# Minibinder variants against an Actinomycetes E2 family protein E

The target was E2 family protein E from Actinomycetes.

Target sequence: MDLPAEDHAYLSREGYAYDVFDEDGMLCVQLNDVALPRGLNTARADILLRLAPLYPDVPPDMWWMAPAVTTARGAVIPATEQQETHRGRAWQRWSRHLPPDAWLAGTDSLESYLALIRTELREAAGATA

Starting binder sequence: SDRMHDFLVSLFKKNDPEQFDFFFKSVSKRLRKRVYDYLAKNAKTKASKEFFERVKKLYKALQ

Computed backbone of the complex, before any changes:
Amino acid sequence: MDLPAEDHAYLSREGYAYDVFDEDGMLCVQLNDVALPRGLNTARADILLRLAPLYPDVPPDMWWMAPAVTTARGAVIPATEQQETHRGRAWQRWSRHLPPDAWLAGTDSLESYLALIRTELREAAGATA
Amino acid sequence: SDRMHDFLVSLFKKNDPEQFDFFFKSVSKRLRKRVYDYLAKNAKTKASKEFFERVKKLYKALQ
Repeated sequence: MDLPAEDHAYLSREGYAYDVFDEDGMLCVQLNDVALPRGLNTARADILLRLAPLYPDVPPDMWWMAPAVTTARGAVIPATEQQETHRGRAWQRWSRHLPPDAWLAGTDSLESYLALIRTELREAAGATA
Repeated sequence: SDRMHDFLVSLFKKNDPEQFDFFFKSVSKRLRKRVYDYLAKNAKTKASKEFFERVKKLYKALQ
């Protein structure tokens, strides 16, 4: 399995350092050392995407962060309490599911999904807890 | 495709209801029916039968 050429072009154009690999029947993308919004416990983190075999016809489900991301005060962000092991490494699971009708195959891509992730991270960074 | 069918079956075997439900809702009606019929035939343990009762309710809701 490999990413659509559009996703490779987007990631390369934006200067992401990334790996693509197969794990557990999923097409996986690890984005390394991604800048995070201010107001979180760390300025940078790795982001892991795990895409179903029919991606982009089937949307991404959720994403993973390493190291674990909290608010600046160290509070746990809702729906991130679980950790999983992938590639022999601990990852914080961000269980933020798209509604079934929110994804339009042929229009949505890693560009639009990463935009959603950045919005979610910005909202978490703005939380007082 | 056969890869997505096998992936959904693997999520069922792992007893991972959160990811299973998401991807089961995300596939075509044809593929969803293929997976449903397979699981109905092959859920043999107490745990898999309990999980399949959840899948049955979900499948009916999607009809």

All structures and outcomes below were computed from models of the binding interface, not measured.

Mutant 1. Replacing three binder residues, F7L, F22R and K25I, lowered predicted affinity. F7 in helix 1 had rested against target M26 and P53, and F22 in helix 2 against target P59, P60, D61 and H97, while K25 had no stable partner. The mutant could not be placed reliably on the target. Losing the aromatic rings was a plausible cause, but no replacement was isolated.

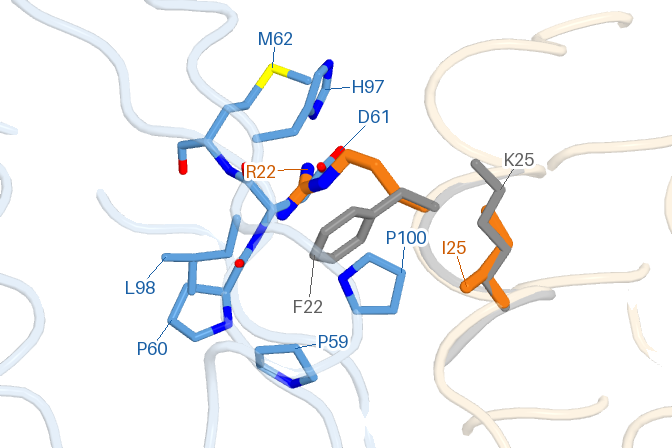
F22R and K25I overlaid on the earlier pose near target P59, P60, D61 and H97, with old side chains gray, new ones orange and target residues blue. Dashes in these pictures mark polar contacts in a single prediction; the description keeps to bonds found in a majority of the models.

Mutant 2. E18P, F22V and F23L, all in helix 2, were together predicted to be deleterious. Binder E18 had formed a salt bridge with target R93 and hydrogen bonds to S95 and H97, and binder F23 had lain against target M26, A52, V58 and D61. The new binding mode was uncertain. Proline removed the charge, and the smaller side chains probably covered less surface.

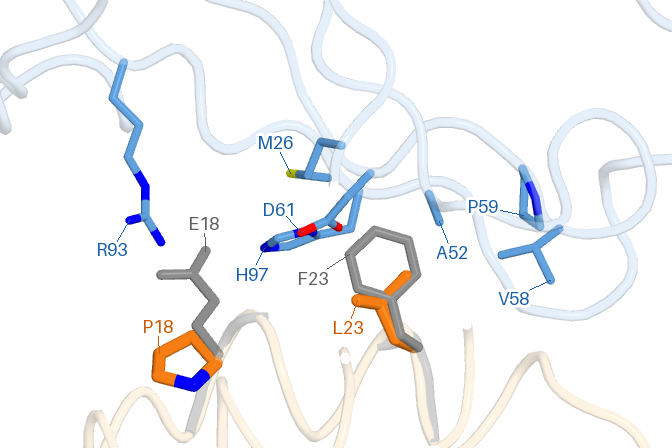
E18P and F23L overlaid on the earlier pose near target M26, V58, R93 and H97.

Mutant 3. The helix 2 combination E18K, Q19D and S26T was computed to be unfavorable, and gave no dependable complex. Binder Q19 and S26 had only grazed the target. In the original arrangement, K18 would have faced target R93 and D19 target D61, suggesting repulsion at either site.

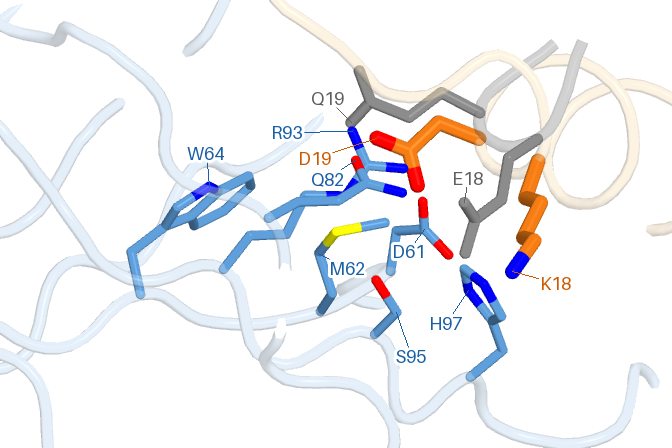
E18K and Q19D overlaid on the earlier pose near target D61, M62 and R93.

Mutant 4. With F12V alone, predicted affinity was higher than for the starting binder, making this the best design so far. Neither residue at this helix 1 position touched the target consistently, so the contacts did not explain the gain.

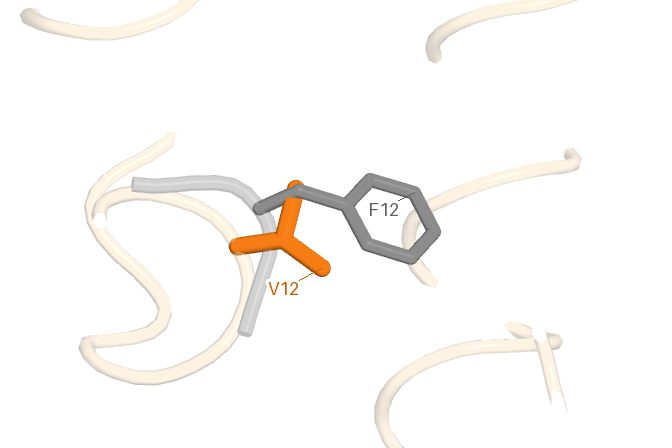
F12V, with no target residue close enough to be drawn.

Mutant 5. Adding R3M, Q19E and V27S was predicted to weaken binding greatly. Binder R3 had leaned on target P53, Q19 had hydrogen-bonded to target D61, and the loop residue V27 had brushed target V58. No trustworthy placement emerged. A glutamate beside the acidic D61 may have been costly, though the other replacements could also have contributed.

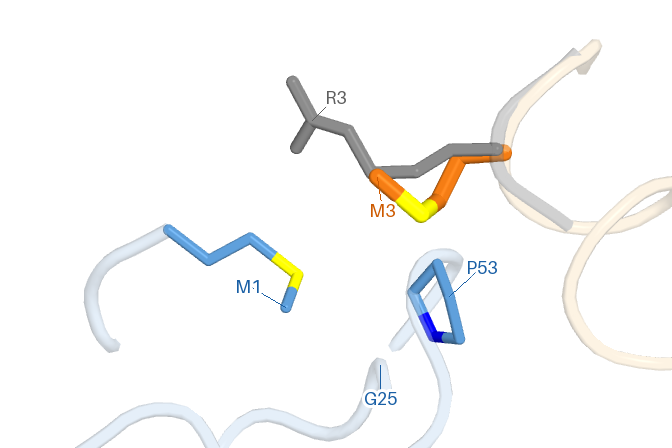
R3M overlaid on the earlier pose near target M1, G25 and P53.

Mutant 6. R3K, F23Y and S26W were jointly predicted to be beneficial and were carried forward. K3 kept the contact with target P53, and Y23 stayed against target A52, V58 and D61 but left M26. W26 spread over target V58, P59, P100 and W103, far beyond serine's reach. Binder F7, E18 and F22 gained contacts with target A52, M62 and L98, respectively, while Q19 lost its hydrogen bond. Broader nonpolar coverage may have accounted for the combined gain.

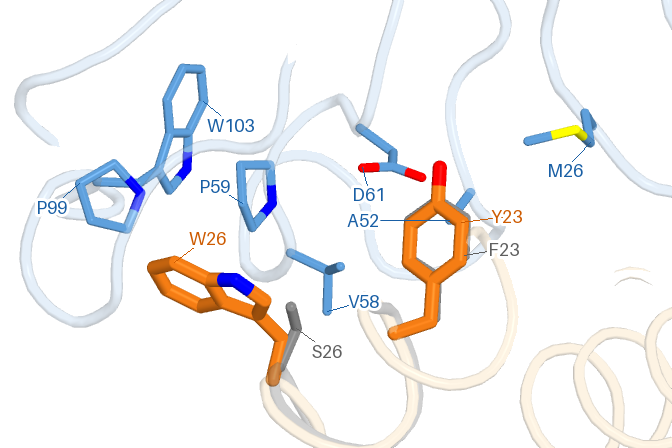
F23Y and S26W beside target A52, V58, P59, D61 and W103.

Mutant 7. Q19L, W26Q and S48E raised predicted affinity further, giving a new best design so far. L19 lay against target D61 as well as M62, whereas Q26 retained only target V58 and P59. Position 48, in helix 4, had no lasting contact before or after. Binder Y23 now hydrogen-bonded to the backbone of target P59 and D61, and binder K14 settled against target D24, although F22 lost target P60 and L98. Better seating of the tyrosine may have outweighed the lost packing, but no single replacement could be credited.

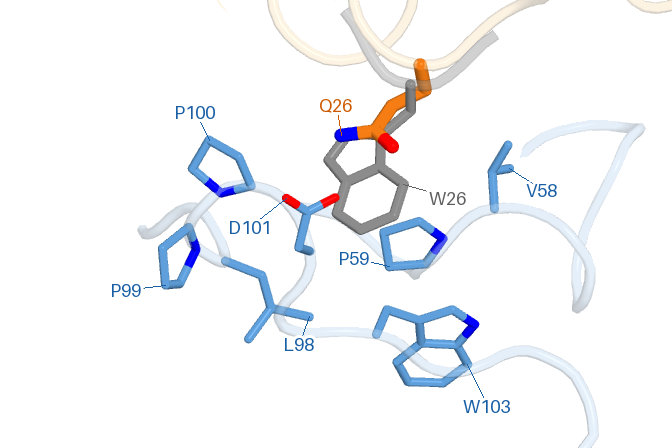
W26Q beside target V58, P59, P100 and W103.

Mutant 8. The reversion K3R was predicted to be about neutral, so lysine stayed. Arginine kept target P53 and also reached target M1, while binder F7 lost target A52. Either long, basic side chain seemed adequate against the proline.

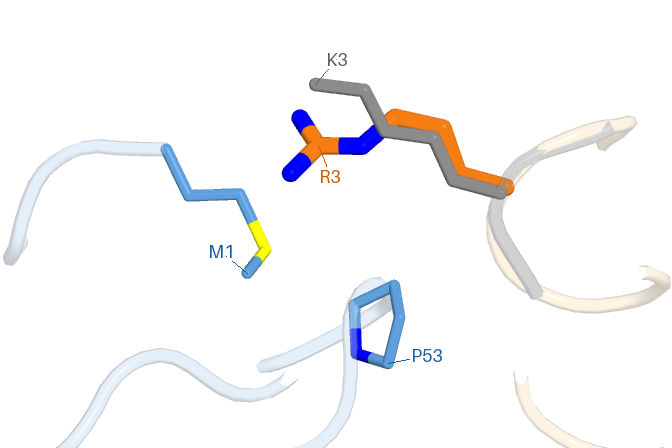
K3R beside target M1 and P53.

Mutant 9. E18K on its own was computed to be strongly unfavorable. Glutamate had paired with target R93, hydrogen-bonded to S95 and touched M62, but lysine found no steady partner. Binder D16 also lost its salt bridge to R93, and F7 its contact with target A52. Reversing the charge apparently disrupted the whole acidic cluster around the target's arginine.

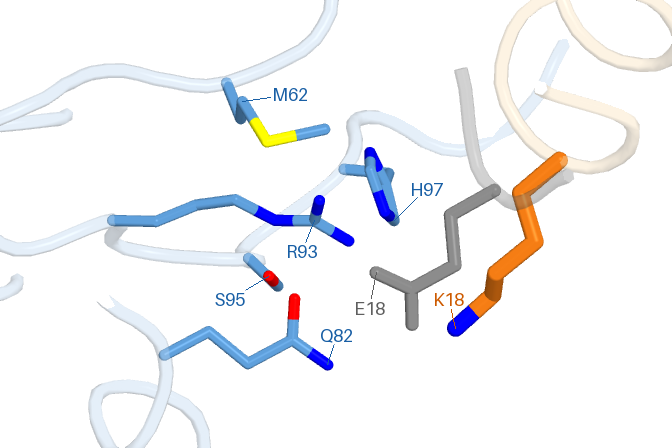
E18K beside target M62, R93 and S95.

Mutant 10. K14H, in helix 1, gave lower predicted affinity. Lysine had lain along target D24 and formed a salt bridge with it. Histidine, shorter and mostly uncharged, made no persistent contact and probably could not replace that pairing. Binder K3 also came away from target P53.

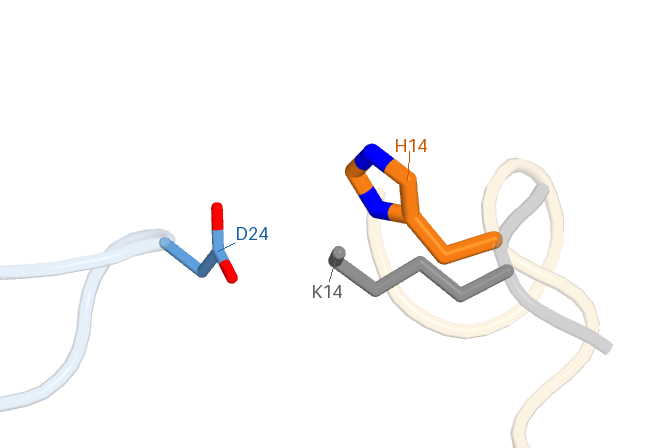
K14H beside target D24.

Mutant 11. D16L, in the loop between helices 1 and 2, was predicted to be highly deleterious. Aspartate had formed a salt bridge with target R93 despite sitting near the like-charged target E84. Leucine engaged neither, suggesting that the attraction had outweighed the repulsion. Binder F7, K14 and L19 also lost packing with target A52, D24 and M62, respectively, although F22 regained target P60.

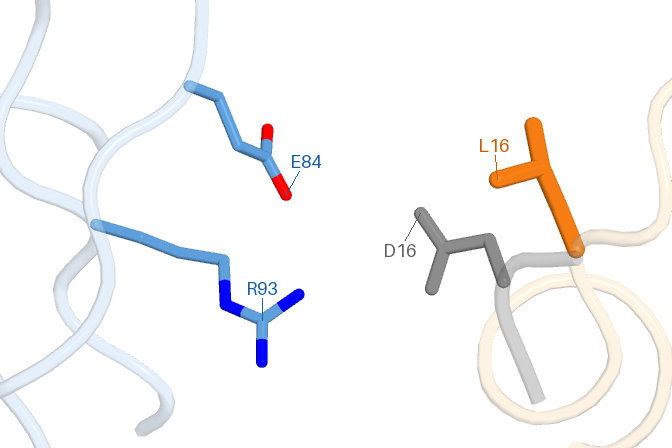
D16L beside target E84 and R93.

Mutant 12. With K3Y, E18M and L19F, predicted affinity was far lower, and the binder's position was unresolved. Methionine could not reproduce glutamate's salt bridge to target R93. The new rings might also have fitted poorly where K3 had met target P53 and L19 had met target D61 and M62.

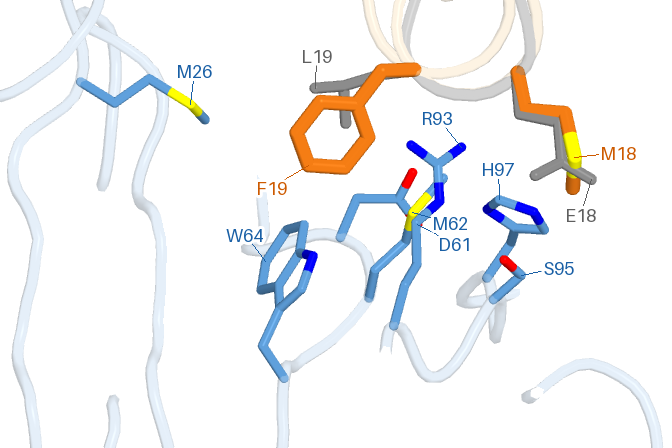
L19F and E18M overlaid on the earlier pose near target D61, M62, R93 and S95.

Mutant 13. M4Q, E18P and Q26H were predicted to weaken binding sharply, and the model was too uncertain to assign new contacts. Binder M4 had supplied a nonpolar surface to target A52, P53 and L54, and Q26 had covered target V58 and P59. Added polarity at position 4 and loss of the acid at 18 were both plausible causes.

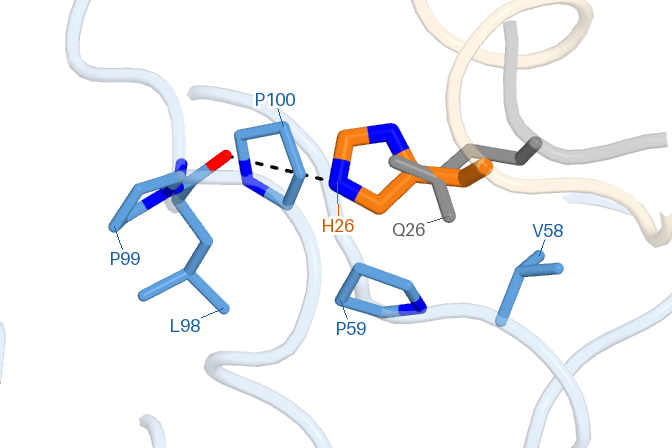
Q26H beside target V58 and P59.

Mutant 14. The single replacement Y23H was computed to be very unfavorable. Tyrosine had combined packing against target A52, V58 and D61 with hydrogen bonds to the backbone of P59 and D61. Histidine only skimmed these residues, probably because it was too short to fill the site and reach the backbone.

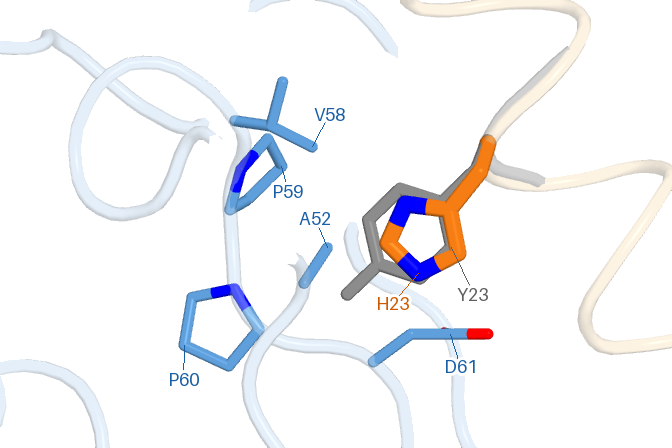
Y23H beside target A52, V58, P59 and D61.

Mutant 15. F7I caused a large drop in predicted affinity. Isoleucine kept target M26 and P53 but exchanged A52 for G25. Binder Y23 lost its backbone hydrogen bonds and K14 its packing against target D24, even as F22 and Y23 picked up target P60 and M26, respectively. The flat ring at position 7 may therefore have helped to position the tyrosine.

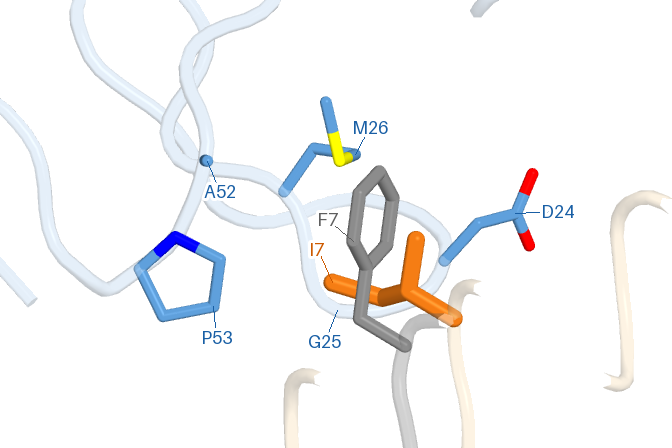
F7I beside target G25, M26, A52 and P53.

Mutant 16. Together, S1V, E18F and F22W were predicted to be severely deleterious, with no reliable bound arrangement. The binder's terminal S1 had made no regular contact. Phenylalanine removed the charge facing target R93, and tryptophan may have crowded the site F22 had occupied against target P59, D61 and H97, but these effects could not be separated.

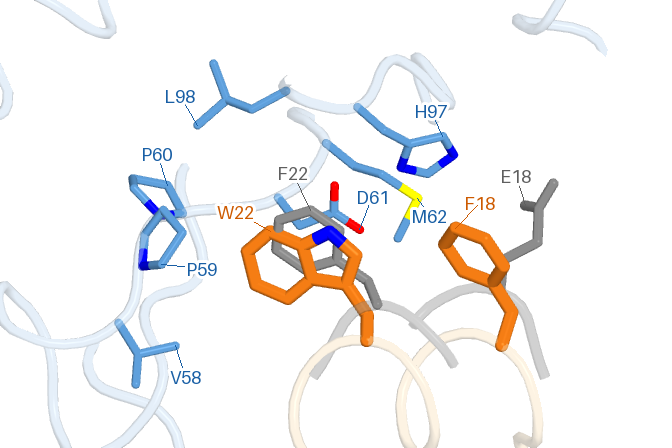
F22W and E18F beside target P59, D61, M62 and H97.

Mutant 17. E18H left predicted affinity much lower. Histidine hydrogen-bonded to target D61 and rested on H97, but gave up glutamate's contacts with target M62, R93 and S95. Binder F22 gained target P60, F7 lost target A52, and D16 again lost its salt bridge. The new contacts apparently could not substitute for a negative charge near R93.

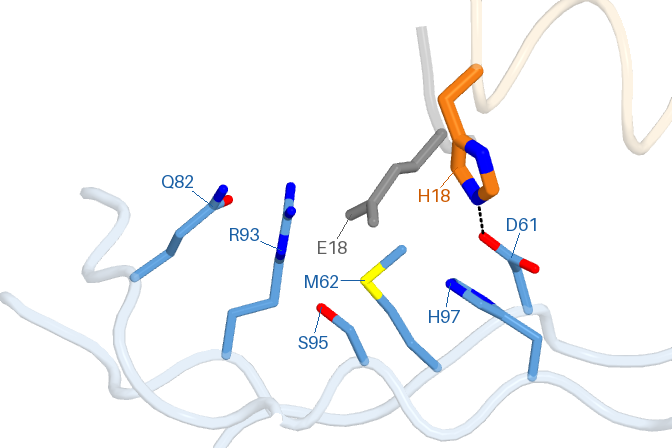
E18H beside target D61, R93, S95 and H97.

Mutant 7 was the best design overall, with far higher predicted affinity than the start. It carried R3K, F12V, Q19L, F23Y, S26Q and S48E, and its interface was modelled with confidence.

Final binder sequence: SDKMHDFLVSLVKKNDPELFDFYFKQVSKRLRKRVYDYLAKNAKTKAEKEFFERVKKLYKALQ

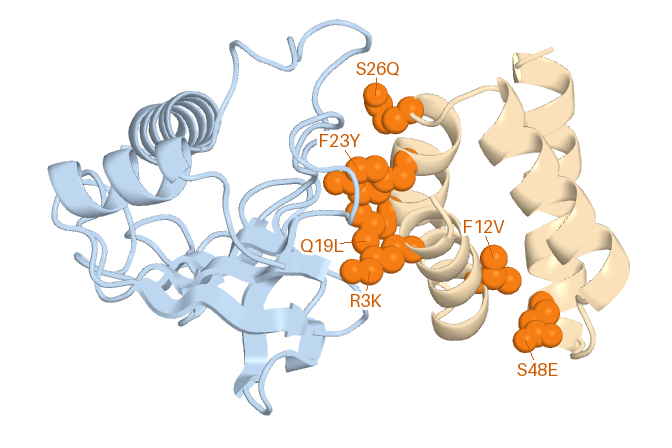
The final complex, with the target pale blue, the binder pale orange and side chains that differ from the start as orange spheres.

The predictions favored a binder with a largely aromatic center on helices 1 and 2, set against the target's loops. M4 and F7 covered target A52 and P53, F22 lay against target P59, D61 and H97, and Y23 added hydrogen bonds to the target backbone. Single replacements supported phenylalanine over isoleucine at binder position 7 and tyrosine over histidine at 23. Support for M4, L19, F22 and Q26 came only from combined changes. Position 3 accepted lysine or arginine, and valine was preferred to phenylalanine at 12 without a steady target contact.

Beside that center, the predictions favored complementary charges: the binder's acidic D16 and E18 facing target R93, and its basic K14 facing target D24. Every mutant that replaced E18 had lower predicted affinity. The changes to avoid, on these models, were removing or reversing those charges and shrinking the aromatic side chains at binder positions 7 and 23.